# Redesigning a minibinder against a TlpA family reductase

The target is a TlpA family protein disulfide reductase from a candidate division KSB1 bacterium.

Target sequence: MEKTDIWRFQMKKSRMLGLIVFISAISLTACSGNGEGRAQDAEKSATQAEYNTKYNFMTKLLDNSDVRLEDFRGKVVIVDLWDTWCPPCRMEIPHFIELYSVYKDAGFIMLGLAFGQEGMPAVLSFIQEYGINYLNGLVNEDVIAKLGQPQGIPTTFVFDQNGNIYKKYVGYREKSVFEADIKSLLKL

Starting binder: PDSYEILYEFMKKLYDDKDISEKNKKDIKYFMKKLKELKKQGKAPPDNPEFQEFHREFWQYMNQ

Backbone model:
């Protein structure tokens, strides 16, 4: 039937609980903030390549700060579209935790974007439980407009240093698949 | 709690929602029944191609 019947219920609960918990959680989860440090100008100078704005979405991180894909110019970015109720998503997340730990200082950014269909409290609880060490934010209308409505989750985009899609994966993948992409793009 | 149990509890929340239409309630019941059948196969989700197809179908249902 109409998708808004089911999704509206989850969004309504999420907004009510998220409003109350969201204010408190944002204050408490400042550790995910990238601060105001931007490496865009330095990375742009180093690459000298034109950045692709076709996929340049804007959304919110869980601390309510804005993020755009172009904020990571000069870095390899994996964007993972996921949700808390999604078993194959949950099985991929340890891979991303490990990959971020290994490659973050080599120019790799890991970004999770949750649909939040069980509400913001469920997303925040999951991040804490799994020890997720990388940036997370929310899927919004602009993410969908720029990346498309996924055919299923997880859906994972691998972006090169200039905002081009290098690979798109629908469904679960082993860590080695993502690691090969990261190494290829970082010339490792 | 295993991954099938987590997904089943999400579907049950949808099924038990007081505002769910009768059509969606029947659809969710169908998905819950199929998920139980898939769980009986004893394979983790990445190792079960039938689960992967089921999960894609459920996602598409949720987002149609």
């Amino acid at each position: 039937m109409e998708k808004t019947d089911i999704w509206r219920f989850q969004m309504k609960k999420s907004r009510m609980l998220g409003l109350i918990v969201f204010i408190s959680a944002i204050s408490l989860t400042a550790c995910s903030g990238n601060g105001e440090g931007r490496a865009q100008d330095a990375e742009k100078s180093a690459t000298q390549a034109e950045y692709n704005t076709k996929y340049n979405f804007m959304t919110k991180l869980l601390d309510n700060s804005d993020v755009r894909l172009e904020d990571f110019r000069g870095k390899v970015v994996i964007v993972d579209l996921w949700d808390t109720w999604c078993p194959p998503c949950r099985m991929e997340i340890p891979h991303f935790i490990e990959l971020y730990s290994v490659y973050k200082d080599a120019g790799f950014i890991m970004l999770g974007l949750a649909f939040g269909q069980e509400g913001m409290p469920a997303v925040l609880s999951f991040i804490q439980e799994y020890g997720i060490n990388y940036l997370n934010g929310l899927v919004n209308e602009d993410v969908i407009a720029k990346l498309g409505q996924p055919q299923g989750i997880p859906t994972t985009f691998v972006f090169d240093q200039n905002g081009n899609i290098y690979k798109k994966y629908v469904g679960y993948r082993e860590k080695s698949v993502f690691e090969a992409d990261i190494k290829s793009l970082l010339k490792l | 709690p295993d991954s099938y149990e987590i997904l089943y509890e999400f579907m049950k929340k949808l099924y038990d929602d007081k505002d769910i239409s009768e059509k969606n309630k029947k659809d969710i019941k169908y998905f819950m029944k199929k998920l139980k059948e898939l769980k009986k196969q004893g394979k983790a989700p990445p190792d079960n191609p039938e689960f992967q197809e089921f999960h894609r179908e459920f996602w598409q249902y949720m987002n149609q």

All structures, and all verdicts on whether binding improves, weakens or holds, are computed rather than measured.

## Round 1

The first substitutions are I6->V and M62->F. Binder I6 packs against target W85 and R90, while M62 touches the target's own I6.

The variant underperforms the starting design badly in silico and has no reliable pose. The shorter valine may lose reach, or the rigid phenylalanine may fit poorly.

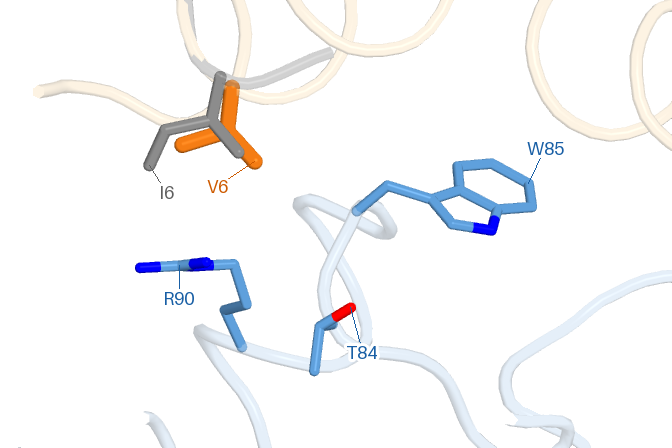
I6->V overlaid on the earlier pose near target T84, W85 and R90, with the old side chain gray, the new one orange and target residues blue. These views use one predicted model apiece and draw its polar contacts as dashes; the description keeps to bonds found in a majority of the models.

## Round 2

The starting design, still the current lead, receives F10->L and L14->M. F10 contacts target W85, Q117 and E118, and L14 contacts target I6 and Q10.

In silico, this pair underperforms by a wide margin, with no dependable placement. Leucine preserves hydrophobicity but removes a broad ring face, which may matter beside W85.

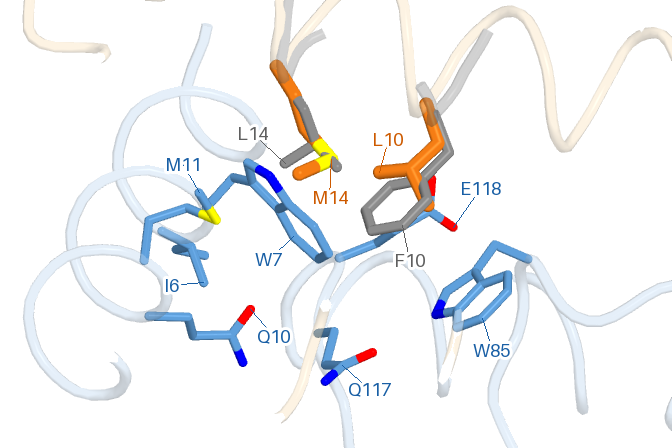
F10->L and L14->M near target I6, Q10, W85, Q117 and E118.

## Round 3

This round combines N24->Y, F51->I and H55->W. N24 touches target I6, and F51 rests on target P87 and P88. H55 packs among target W85, C86, P88 and I153 and hydrogen-bonds to the I153 backbone.

The combination severely underperforms in silico, and its binding mode is unresolved. Tryptophan may overfill the histidine site, though either companion could be responsible.

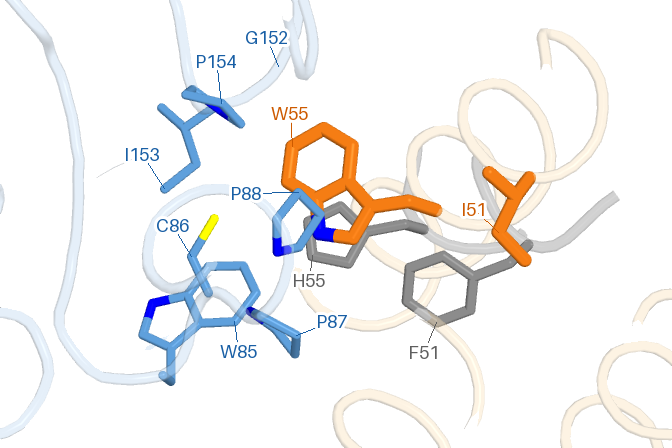
H55->W and F51->I near target W85, C86, P87, P88 and I153.

## Round 4

Next come I6->W, at the contact with target W85 and R90, and F51->S, at the contact with target P87 and P88.

The design greatly underperforms in silico and lacks a credible pose. Aromatic rings stack well on prolines, so serine plausibly gives up useful packing, while tryptophan may crowd position 6.

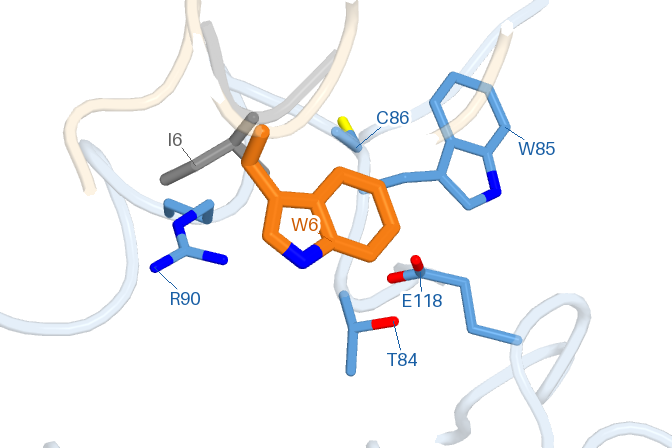
I6->W overlaid on the earlier pose near target W85, R90 and E118.

## Round 5

P45->H, H55->M and Q64->E enter together. P45 lies against target P87, H55 sits between target W85 and I153, and Q64 grazes target K3.

Heavy underperformance follows in silico, with no trustworthy complex. Flexible methionine may fill the site less well than a ring, and losing proline may loosen the binder's loop.

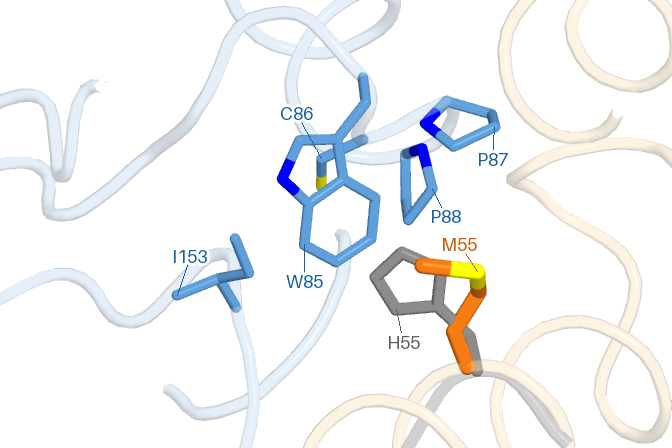
H55->M overlaid on the earlier pose near target W85, C86, P88 and I153.

## Round 6

The substitutions are D17->G, W59->K and N63->K. D17 touches target F9, and N63 skims target K3, Q117 and Q149. W59 packs against target W85, F115 and P150 through I153, hydrogen-bonding to the P150 backbone.

This variant underperforms in silico, and its position is uncertain. A charged lysine is probably a poor replacement for an indole in such nonpolar surroundings.

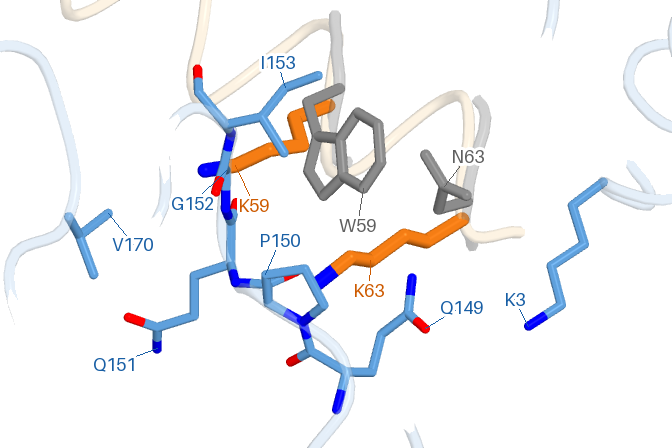
W59->K and N63->K overlaid on the earlier pose near target K3, Q149, P150 and I153.

## Round 7

F10->L is now paired with W59->K. Both original rings touch target W85.

The pair underperforms sharply in silico, again without a reliable pose. Stripping two aromatic partners from W85 is a likely cause, although neither substitution is tested alone.

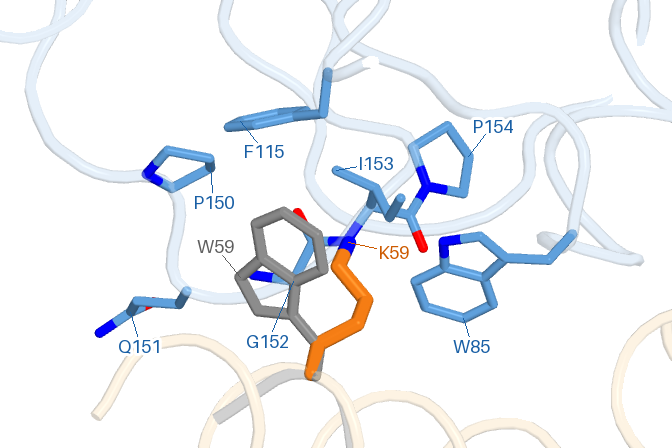
W59->K overlaid on the earlier pose near target W85, F115, P150 and I153.

## Round 8

This variant carries I6->F, K23->Q and Q64->H. Binder I6 meets target W85 and R90, K23 has no consistent partner, and Q64 brushes target K3.

It substantially underperforms in silico and cannot be placed with confidence. Smaller and larger replacements for binder I6 have now both accompanied losses, suggesting a shape-sensitive site.

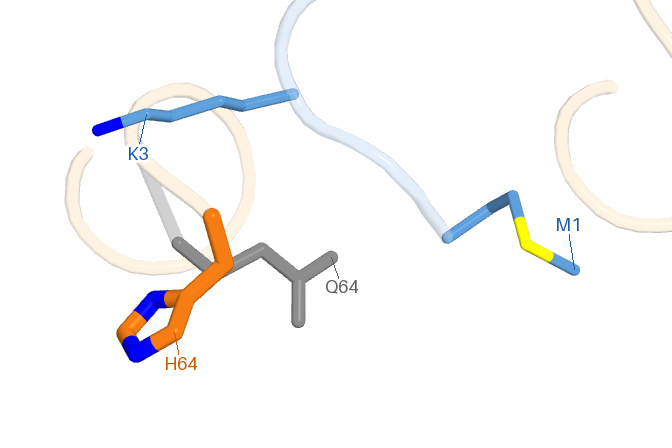
Q64->H overlaid on the earlier pose near target M1 and K3.

## Round 9

Here the substitutions are D19->Q, N24->L and Q64->Y. D19 and Q64 lightly touch target R8 and K3, respectively, while N24 packs on target I6.

The trio strongly underperforms in silico, leaving no convincing pose. These peripheral contacts do not explain so large a drop.

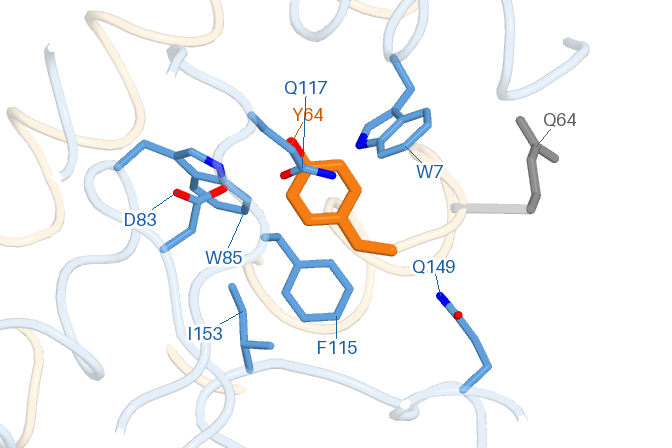
Q64->Y overlaid on the earlier pose near target W85, F115, Q117 and Q149.

## Round 10

K13->R joins D17->P and P46->A. K13 forms a salt bridge with target E118, D17 touches target F9, and P46 contacts target M91 and Y172.

In silico, the variant underperforms drastically, and its docking is uncertain. Arginine retains the charge, so altered loop geometry from adding one proline and removing another is a reasonable suspect.

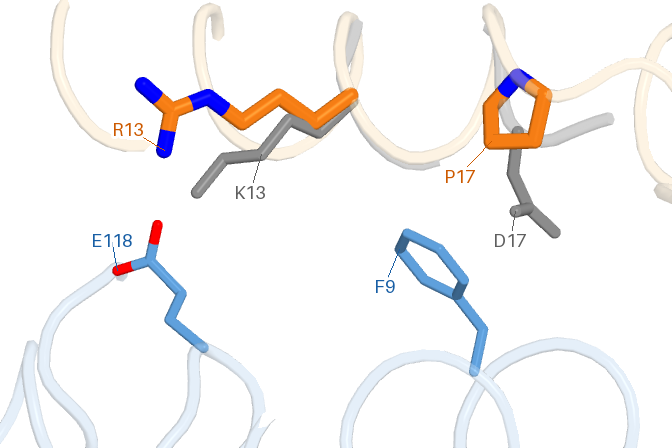
K13->R and D17->P overlaid on the earlier pose near target F9 and E118.

## Round 11

The next set is L7->P, K23->M and R56->I. L7 packs against target W85 and P87, K23 makes no steady contact, and R56 grazes target Q151.

The set markedly underperforms in silico, with no dependable pose. Proline cannot donate a backbone hydrogen bond and probably distorts the binder's first helix.

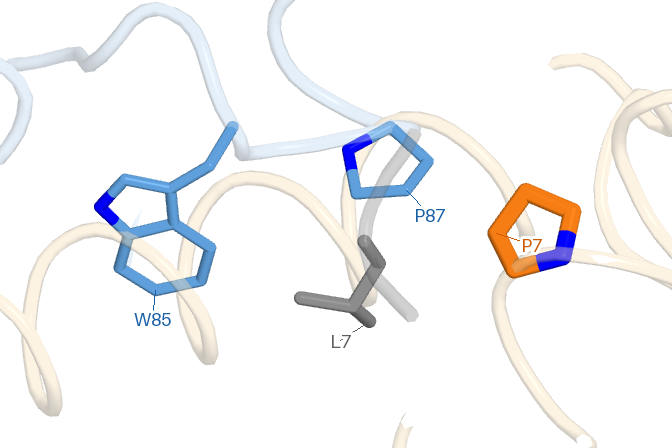
L7->P overlaid on the earlier pose near target W85 and P87.

## Round 12

Two lysines arrive through S3->K and Q60->K. S3 sits against target P87, and Q60 only skims target Q151.

This design underperforms the current lead by far in silico and yields no credible complex. Lysine may be too long for position 3, or be repelled by nearby target R90.

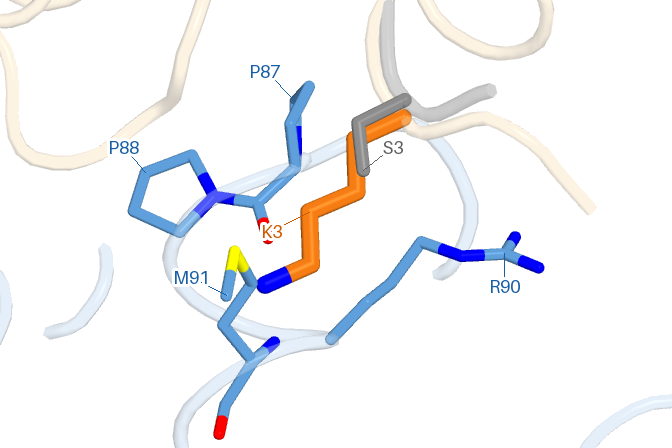
S3->K overlaid on the earlier pose near target P87, R90 and M91.

## Round 13

L7->I alters the contact with target W85 and P87, while R56->G removes a side chain that brushes target Q151.

The variant underperforms in silico, and its pose shifts. I7 touches target P87 and P88, and G56 has no steady partner. Binder S3 leaves target P87 for W85 and the I153 backbone, and binder P1 reaches target V170. However, binder I6 loses target R90, and F10 loses target W85. Isoleucine's branching may disturb the packing, or glycine may weaken the third helix.

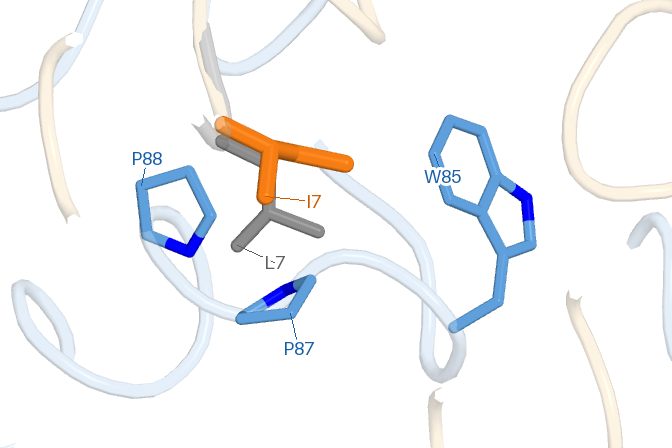
L7->I near target W85, P87 and P88, with the old binder overlaid on the new pose.

## Round 14

This round tries S3->P, beside target P87, with F58->Y, whose original ring packs on target W85.

The result is steep underperformance in silico and an unresolved pose. The added hydroxyl may be hard to bury, or proline may reshape the start of the first helix.

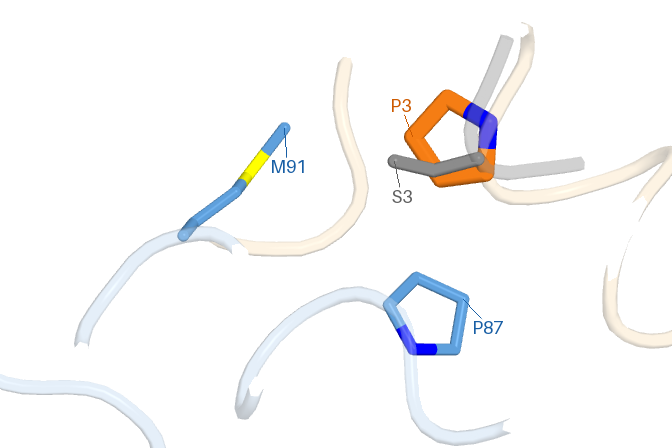
S3->P near target P87 and M91.

## Round 15

The substitutions are P1->Q, H55->F and R56->K. P1 has no steady partner, and R56 grazes target Q151. H55 contacts target W85, C86, P88 and I153, with a hydrogen bond to the I153 backbone.

This variant greatly outperforms the starting design in silico and becomes the current lead, carrying all three substitutions forward.

F55 loses the hydrogen bond but keeps the packing and adds target P87. Q1 brushes target R90 and Y130, and K56 brushes target Q151 and G152. Binder P46 gains target P87 and P88, and D47 gains target M91, while F10 loses target Q117 and W59 loses its packing on target P150. A single nonpolar ring may suit position 55 better than histidine, bulky tryptophan or flexible methionine, though its contribution is not isolated.

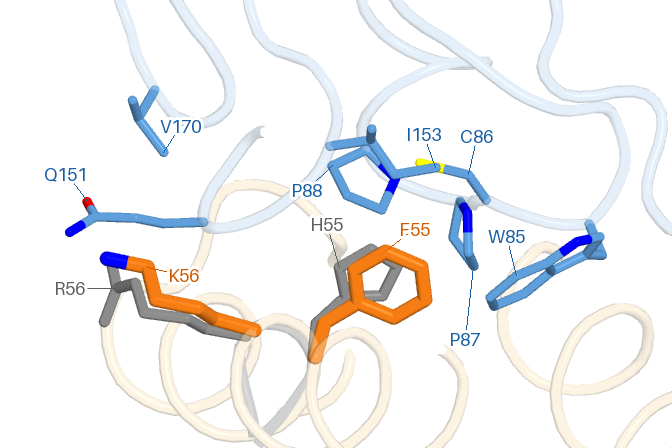
H55->F and R56->K near target W85, C86, P87, P88, Q151 and I153.

## Round 16

The current lead receives F10->Y and M62->K. Here F10 packs on target Q10, W85 and E118, while M62 only brushes target I6 and W7.

In silico, the pair outperforms the current lead by a wide margin, and both substitutions are kept.

Y10 retains target W85 and E118 but loses Q10. K62 packs on target W85 and hydrogen-bonds to target Q117. Binder W59 regains its packing on target P150, while Q64 loses target K3. Tyrosine preserves the ring that leucine lacked, and lysine offers a packing stem with a polar tip that phenylalanine lacked. Either could account for the gain.

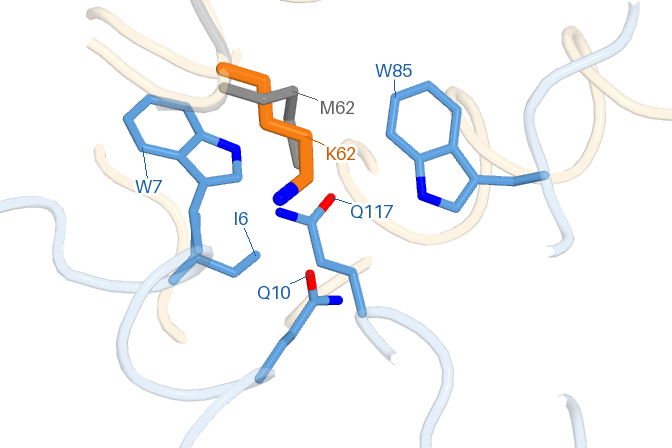
M62->K near target I6, W7, Q10, W85 and Q117.

## The resulting design

The best design carries P1->Q, F10->Y, H55->F, R56->K and M62->K. It far outperforms the start in silico, with a confidently predicted interface.

Final binder: QDSYEILYEYMKKLYDDKDISEKNKKDIKYFMKKLKELKKQGKAPPDNPEFQEFFKEFWQYKNQ

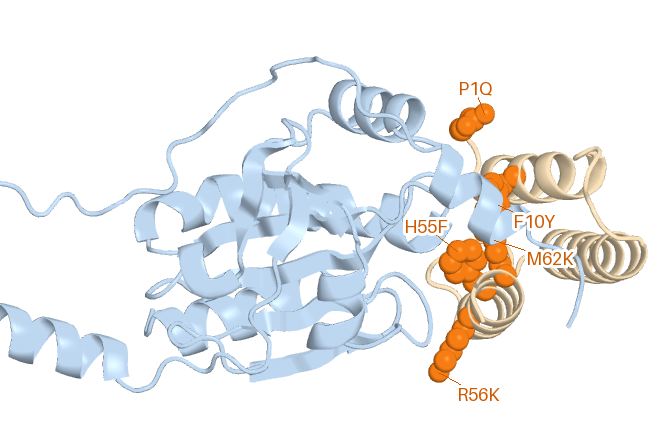
The final complex, with the target pale blue, the binder pale orange and side chains that differ from the start as orange spheres.

## What the target wants

The predictions favor a largely nonpolar cradle around target W85 through P88, formed by binder I6, L7, P46 and the rings of Y10, F51, F55, F58 and W59. Position 55 appears to suit phenylalanine, and position 59 a tryptophan that can both pack and hydrogen-bond to the target P150 backbone.

At the rim, the model favors polar partners. Binder K13 pairs with target E118, K62 and N63 hydrogen-bond to target Q117, and Q52 and Q60 bond to the backbones of target Y172 and Q151, respectively. Binder D47 packs usefully but lies near the like charge of target E174.

The predictions discourage removing the rings at binder positions 10, 51, 55 and 59, resizing I6, replacing the small S3, and putting proline or glycine within helices. Because every round combines substitutions, these preferences remain inferences about individual positions.